# Reading an Interface: A Helical Minibinder on a Viral Thioredoxin

The surface at issue is a mostly greasy face of the target, thioredoxin from Diorhovirus. Its strands supply T2, A4, L37, F39, V61 and T63; a helix adds V47, I48, Y51 and L52; loops bring P45, I68, V69, F70, Y86 and F87. Acidic E66, D71 and E72 lie along one side. Thioredoxins are small redox proteins.

Target sequence: MTVALIRTKGCQGCNIMVDILMQVVKAYAGSSGISFLIFDKTDVPNVILQYLGIKDFPTLVITSFERIVFDEEVVNCTLPKCKGDYFTILEGTQRYVDVTAAIEKYR

The binder is a 74-residue minibinder.

Starting design: MSILEEIFETAQELMEEDPENKNIIAAIAIHIFFAVKSGNTKALEKIIRKLKKRPMPSEEFEKLIELLKKLVNQ

Predicted starting complex, target first:
Amino acid sequence: MTVALIRTKGCQGCNIMVDILMQVVKAYAGSSGISFLIFDKTDVPNVILQYLGIKDFPTLVITSFERIVFDEEVVNCTLPKCKGDYFTILEGTQRYVDVTAAIEKYR
Amino acid sequence: MSILEEIFETAQELMEEDPENKNIIAAIAIHIFFAVKSGNTKALEKIIRKLKKRPMPSEEFEKLIELLKKLVNQ
Repeated sequence: MTVALIRTKGCQGCNIMVDILMQVVKAYAGSSGISFLIFDKTDVPNVILQYLGIKDFPTLVITSFERIVFDEEVVNCTLPKCKGDYFTILEGTQRYVDVTAAIEKYR
Repeated sequence: MSILEEIFETAQELMEEDPENKNIIAAIAIHIFFAVKSGNTKALEKIIRKLKKRPMPSEEFEKLIELLKKLVNQ
């Protein structure tokens, strides 16, 4: 599982979200299989931002490698709305409890 | 150019050639990106296994698999 914060410079909501993410990191310090990442917007390939529909920052992207696309049970997603089946995307500044709830959804 | 950059170029070519599957191809590329950035080699190996079980008859698809194998073996 990855929990990736995508931020930009000069963004007060991004700074708040970094502080919240650091609290989440501490809460999950004893857990294995969770990687926490912070990216500046410019370090994320444009195809990722476009596919996920990320236009505003901060944005939190959660993915699980246990639910990788192309599972044998057939995941037929040809529409942009299907991205929620592979990724959890939280736009804007989130509350601590909403971040932890999103992580627990995929554990 | 890095192997990861070649993977994203190859994925973009696949999306242009197969627009009906572009969302699935983009999702694969995004899983590869986060697996690489988190250093999760086991996730990359799982992606390779799943891609091999769903063969697509395309030169770019085979190139994507070969690039992933190179990435895992670095």

In this design, helix 2 did most of the work. F34 packed among T2, A4, F39, V61 and T63, F33 sat on F39, P45 and I48, and I30 reached I48, L52 and F87. From helix 3, K46 and K50 formed salt bridges with E66 and D71.

Nobody measured binding here: both the structures and the effects described are outputs of a predictive model. Each variant was compared with the incumbent, the best design so far, which at first was the starting design.

## 1. F33Y and L51F

Changing F33 in helix 2 to tyrosine and L51 in helix 3 to phenylalanine was disfavored by the calculation, so the starting design remained the incumbent. Y33 kept the contacts with the target's F39, P45 and I48 and added a hydrogen bond to the backbone of D43. F51, though larger than leucine, nearly lost touch with F70. Perhaps the new hydrogen bond did not repay placing a hydroxyl in a greasy patch, but the two edits were not separated.

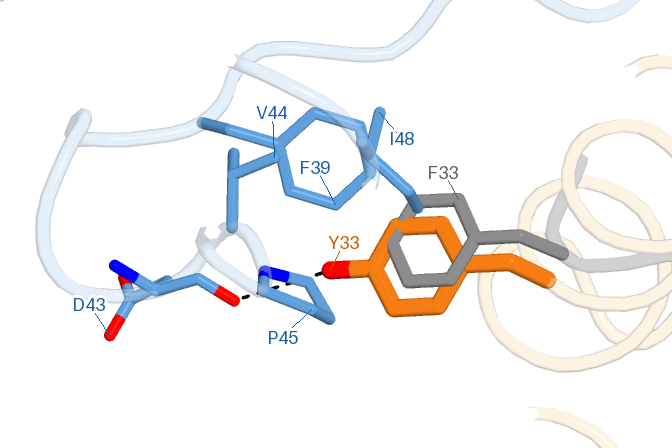
Close-up of F33Y, with the old side chain in gray, the new one in orange and target residues F39, D43, V44, P45 and I48 in blue. Here and below, any dashes link polar atoms that lie close in one sampled model; the text follows the consensus of the predictions, so the two can differ.

## 2. N21Y, I24Y, H31N and R54K

This variant, with three edits in helix 2 and one in the loop after helix 3, was favored by the calculation and became the incumbent. Y21 packed on the target's F70, which N21 had not steadily touched. Y24 kept I24's contacts with V69 and F70 and added I68. N31 gave up H31's packing on I68, Y86 and F87, but kept the hydrogen bond to T63 and gained one to the backbone of F65. K54 lost R54's contact with F70. Added aromatic surface may have helped; the credit belongs to the group.

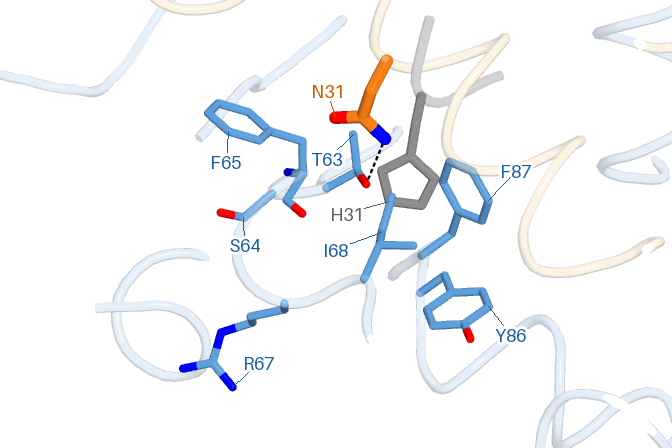
Close-up of H31N beside target residues T63, S64, F65, R67, I68, Y86 and F87.

## 3. Y24W and A27Y

Enlarging two neighboring helix 2 side chains brought a large predicted loss, and the incumbent stood. W24 left I68, V69 and F70 for V75. Y27 kept A27's contacts with I68, Y86 and F87 and added V74. Elsewhere, the binder's Y21 came away from F70, and N31 lost its hydrogen bond to the backbone of F65. The extra bulk was probably hard to seat without disturbing its neighbors.

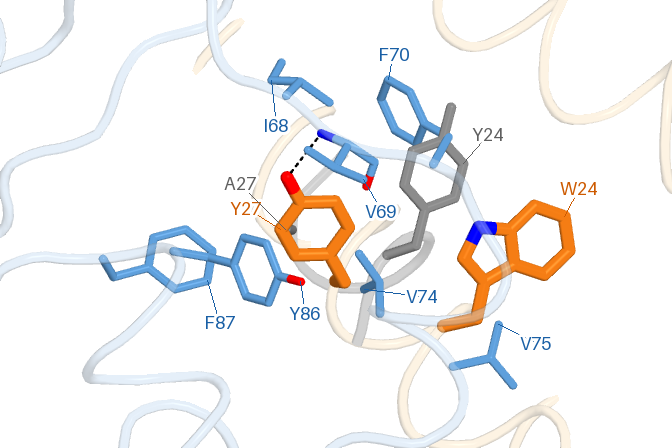
Close-up of Y24W and A27Y with target residues I68, V69, F70, V74, V75, Y86 and F87.

## 4. F8W, A26G, K37Y and K50E

Spread over all three helices, these edits were together disfavored by the calculation, and the incumbent was kept. W8 exchanged F8's contact with I48 for one with P45, while G26 almost lost Y51. Y37 gained L37 and a hydrogen bond to the backbone of I38. E50 packed on V69 and F70 but lost K50's hydrogen bonds to the backbone of F65 and I68. Losing those bonds is one plausible cost among several.

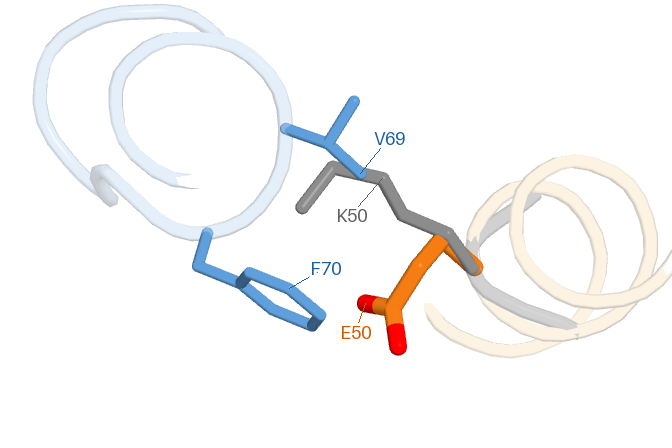
Close-up of K50E near target residues V69 and F70, with the old binder laid onto the new pose.

## 5. I28D and F33Q

With two greasy helix 2 side chains made polar, the model predicted a large loss, and the incumbent did not change. Before the edits, I28 packed on the target's I68, and F33 on F39, P45 and I48. The variant's predicted pose was too uncertain for its new contacts to be read. A likely reason is that a charged aspartate and a polar glutamine suit such greasy surroundings poorly.

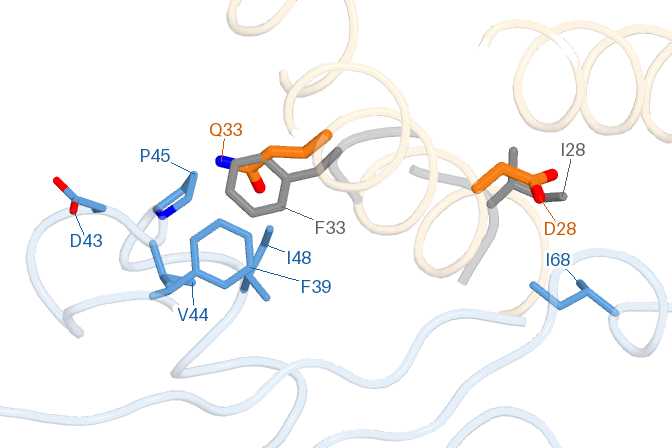
Close-up of I28D and F33Q, the variant laid onto the earlier design's pose, with target residues F39, D43, V44, P45, I48 and I68.

## 6. A27Y and K37L

Here A27Y returned with a different partner, and the pair was strongly disfavored by the calculation; the incumbent held its place. Y27 touched the same target residues as A27 had: I68, Y86 and F87. L37 still packed on F39, as K37 had, and the binder's F33 even picked up V44. These contacts do not explain the size of the loss.

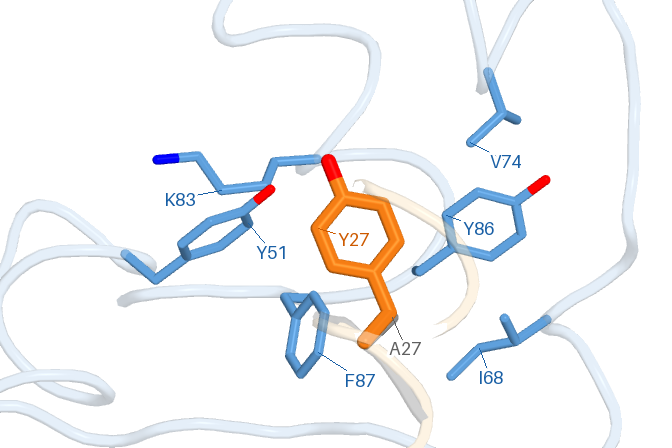
Close-up of A27Y with target residues Y51, I68, V74, K83, Y86 and F87.

## 7. K22F and N23H

At the start of helix 2, this pair of edits gave a predicted gain, and the variant became the new incumbent. K22 had made no steady contact, whereas F22 packed on the target's Y51 and T78. H23 preserved N23's hydrogen bonds to Y51 and to the backbone of C77, and also packed on Y51, T78, C82 and K83. Nearby, P19 gained N76, and E20 gained F70 and V75. The two aromatic rings probably covered more of this surface, though their shares cannot be divided.

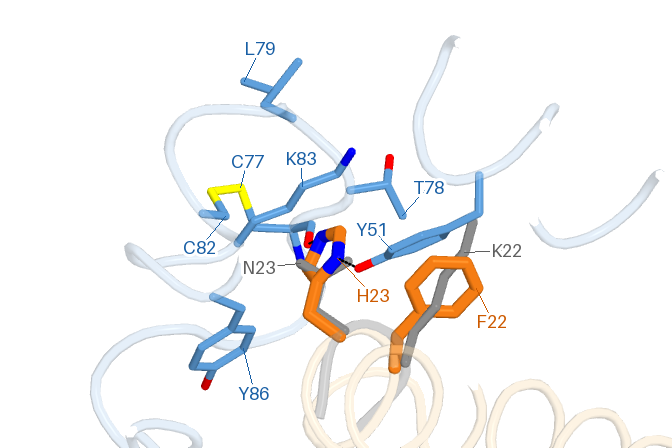
Close-up of K22F and N23H with target residues Y51, C77, T78, L79, C82, K83 and Y86.

## 8. P19A, F22I, K37F and A43M

Three helix 2 edits and one in helix 3 added up to a large predicted loss, leaving the incumbent in place. A19 let go of N76, and I22 kept T78 but not Y51. F37 held F39 and added L37, while M43 stayed on F65. E20 also lost F70 and V75. Isoleucine, smaller than phenylalanine and not aromatic, may have covered Y51 too poorly, but four edits changed at once.

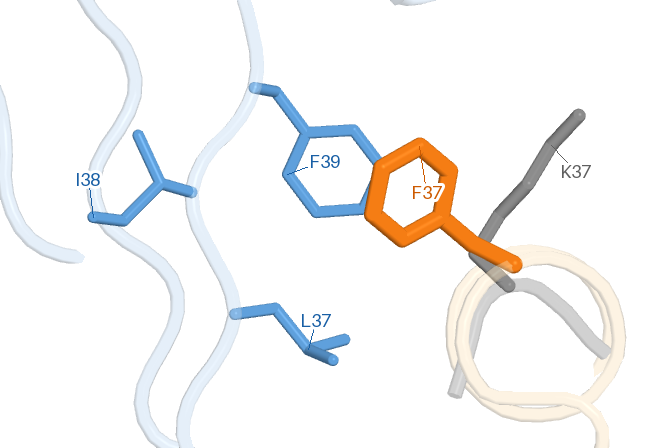
Close-up of K37F with target residues L37, I38 and F39.

## 9. N31V, F33I, K37V and K46M

Replacing these four residues with aliphatic side chains or methionine was disfavored by a wide margin in the calculation, and the incumbent survived. N31 had hydrogen-bonded to T63 and to the backbone of F65; K46, in helix 3, had formed a salt bridge with E66. F33 and K37 had both packed on F39. No reliable pose emerged, so the new contacts are unknown. Valine and methionine cannot replace those polar interactions, a probable part of the cost.

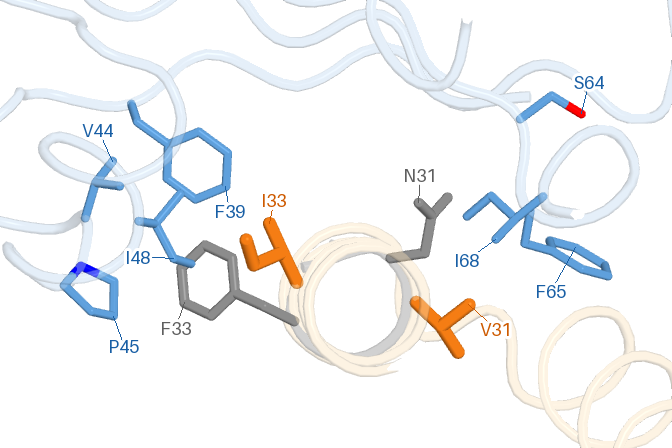
Close-up of N31V and F33I, the variant laid onto the earlier design's pose, with target residues F39, V44, P45, I48, S64, F65 and I68.

## 10. E20Q, I28L, I30A and N31D

A large predicted loss followed these four helix 2 edits, and the incumbent was retained. Q20 lost F70 and nearly lost V75, and L28 no longer held I68. A30 kept I48 and F87 but gave up Y51 and L52, as might be expected of a shorter side chain. D31 packed on I68 without N31's hydrogen bonds to T63 and the backbone of F65. Several contacts vanished together, so no single edit can be blamed.

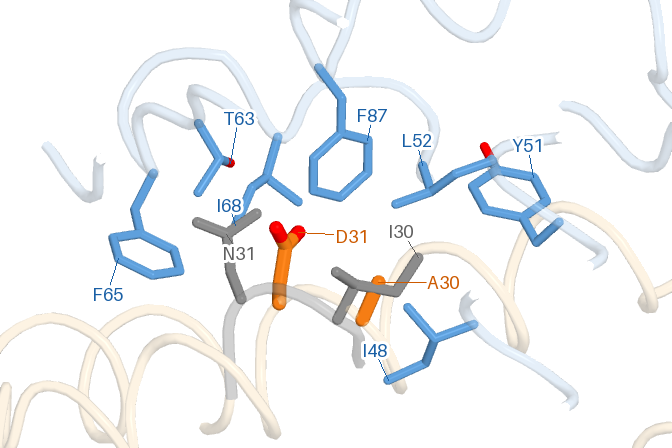
Close-up of I30A and N31D with target residues I48, Y51, L52, T63, F65, I68 and F87.

## 11. Y24P and A26G

Proline and glycine in helix 2 were heavily disfavored by the calculation, and the incumbent carried on. P24 kept F70 and gained V75 but lost I68 and V69; G26 barely met Y51. The binder's P19, E20 and Y21 also lost contacts, with N76 for the first and F70 for the other two. Since proline and glycine both tend to weaken helices, a disturbed helix 2 is a reasonable suspicion.

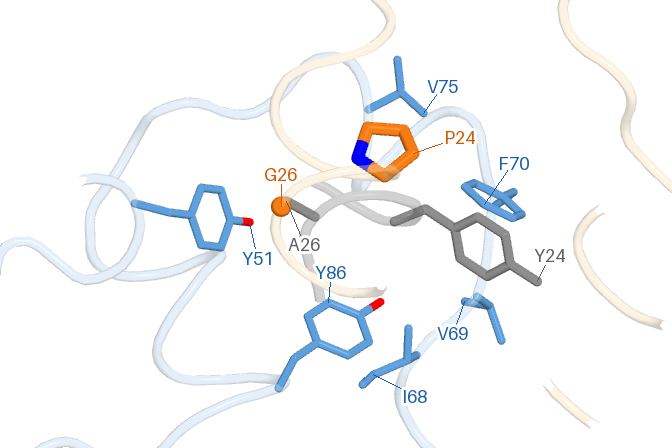
Close-up of Y24P and A26G with target residues Y51, I68, V69, F70, V75 and Y86.

## 12. I25F and A29M

For these two larger helix 2 side chains, the calculation found essentially no change, and the incumbent was not replaced. Residue 25 had no steady target contact as isoleucine or as phenylalanine. M29 reached V47, which A29 had not. Against that, P19 lost N76 and K54 lost its salt bridge with E72. Small gains and losses may have offset each other.

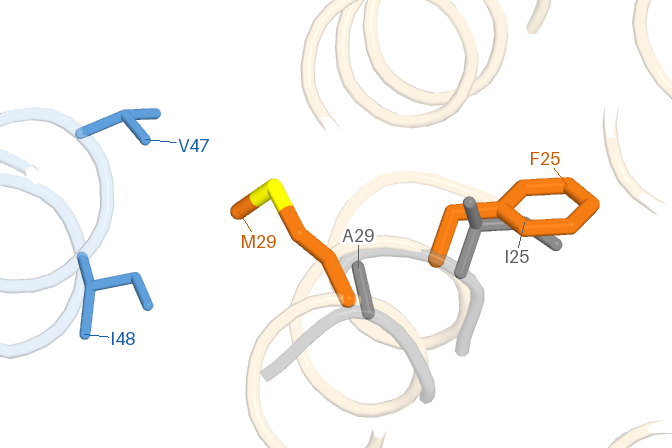
Close-up of I25F and A29M near target residues V47 and I48.

## 13. Q12S, F22M, A27I and N31T

One helix 1 edit and three in helix 2 produced a large predicted loss; the incumbent remained. S12 grazed V47 much as Q12 had. M22 lost both Y51 and T78, while I27 exchanged I68 and Y86 for V74 and kept F87. T31 packed on F65 and I68 but lost N31's hydrogen bonds to T63 and the backbone of F65. Those missing bonds could account for part of the loss.

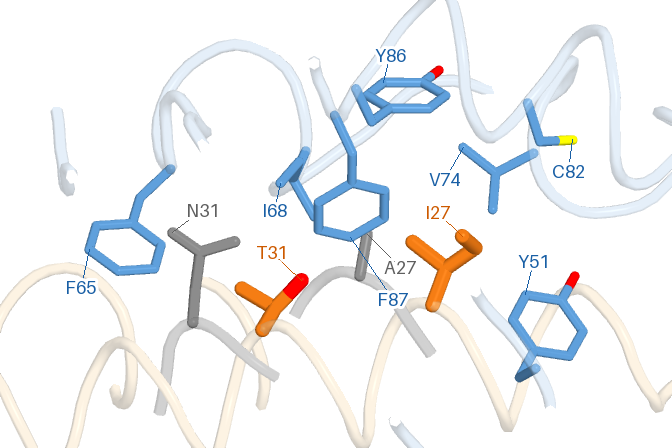
Close-up of A27I and N31T with target residues Y51, F65, I68, V74, C82, Y86 and F87.

## 14. A26L, F33V, K37A and K50R

This mixture was strongly disfavored by the calculation, so the incumbent stayed. L26 kept Y51 and added F87, and A37 still touched F39. V33 retained only P45, losing F39 and I48. R50 kept the positive charge but not K50's hydrogen bonds to the backbone of F65 and I68, packing on V69 instead. Valine's smaller size may explain F33V's lost contacts, although the whole pose shifted.

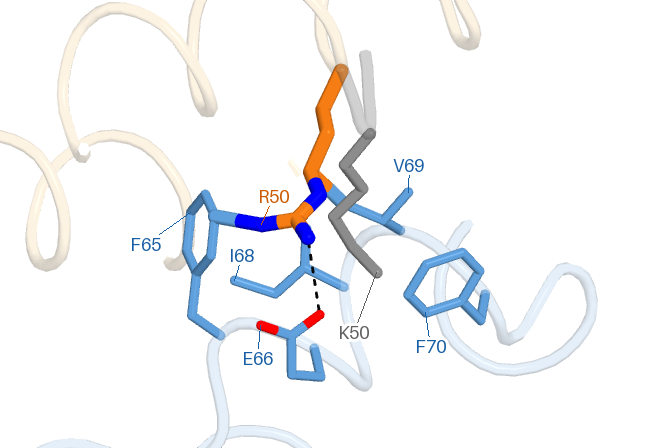
Close-up of K50R with target residues F65, E66, I68, V69 and F70.

## 15. Y24M and K50F

Exchanging a helix 2 tyrosine and a helix 3 lysine gave another large predicted loss, with no change of incumbent. M24 left I68, V69 and F70 and barely brushed Y86. F50 packed on F65 and V69, but phenylalanine's side chain cannot supply K50's hydrogen bonds to the backbone of F65 and I68. That may be one cost, alongside the contacts lost at position 24.

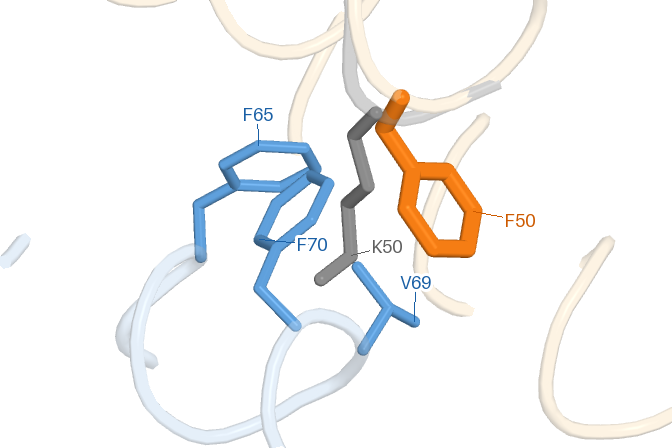
Close-up of K50F with target residues F65, V69 and F70, the old binder laid onto the new pose.

## 16. Y24V and F34Q

These two helix 2 edits were disfavored by a large margin in the calculation, and the incumbent was unchanged. V24 swapped I68, V69 and F70 for F65. Q34 kept only L37, losing T2, A4, F39, V61 and T63. The pose shifted, and H23 lost its contacts with Y51. A polar amide in place of a greasy ring is a plausible contributor, but Y24V came with it.

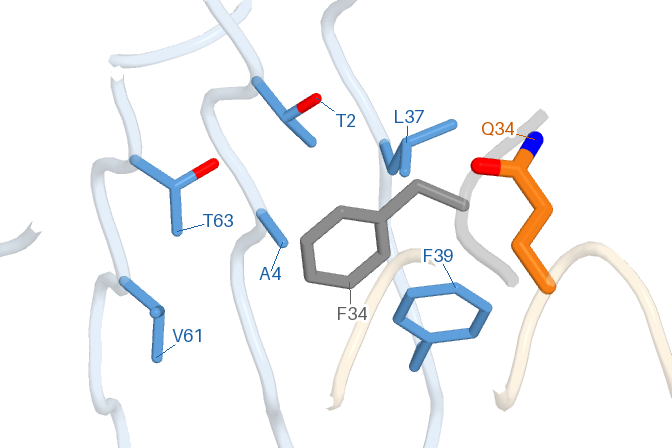
Close-up of F34Q with target residues T2, A4, L37, F39, V61 and T63.

## 17. Y24P and K50F

Combining two edits already seen with other partners gave a predicted loss, and the incumbent was kept. P24 held F70 and gained Y86 but lost I68 and V69. F50 packed on F65, I68 and F70 without K50's hydrogen bonds. P19, E20 and K54 also lost contacts with N76, F70 and E72, respectively. Proline's poor fit within a helix may again have mattered.

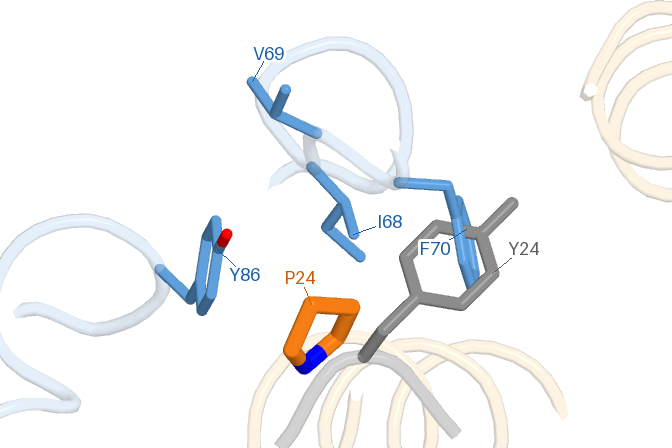
Close-up of Y24P with target residues I68, V69, F70 and Y86.

## The design that remained

The overall best was the seventh variant, which combined N21Y, K22F, N23H, I24Y, H31N and R54K. The calculation favored it by a large margin over the starting design.

Final design: MSILEEIFETAQELMEEDPEYFHYIAAIAINIFFAVKSGNTKALEKIIRKLKKKPMPSEEFEKLIELLKKLVNQ

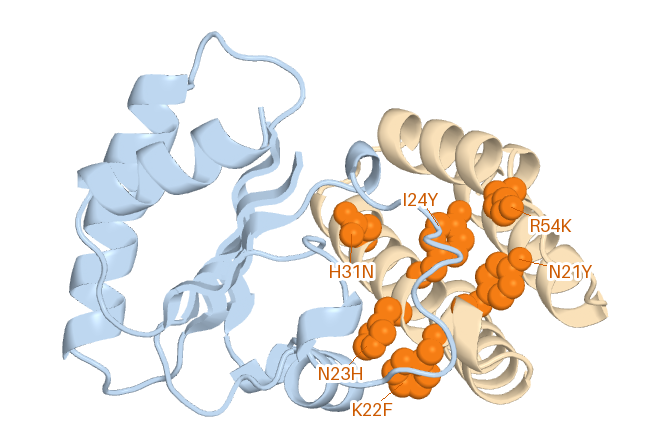
The whole final complex, with the target in pale blue, the binder in pale orange and the side chains that differ from the start as orange spheres.

## What this target wants from a binder

The predictions favor a helix 2 that is greasy and aromatic where it meets the target. F33 suits F39, P45 and I48: tyrosine, glutamine, isoleucine and valine all appeared there in disfavored variants. F34 fills the pocket around F39 and V61, and I30 spans I48 to F87; each was tested only once, in company. Aromatic residues at 21, 22 and 24 cover Y51, I68, V69, F70 and T78, and every replacement tried at 22 or 24 after the gains belonged to a disfavored variant.

Polar groups are favored where they have partners. N31 pairs with T63 and the backbone of F65, H23 with Y51 and the backbone of C77, and K50 with the backbone of F65 and I68. K46 faces acidic E66. The K54 bridge to E72 looks less critical, since it was lost in variant 12 without a predicted penalty.

The predictions advise against proline at 24, bulk at 27, and polar or charged residues in the greasy core. Added contacts alone are no guarantee, as K37F and A27Y showed within their groups. Because every variant combined edits, these lessons about single positions remain provisional.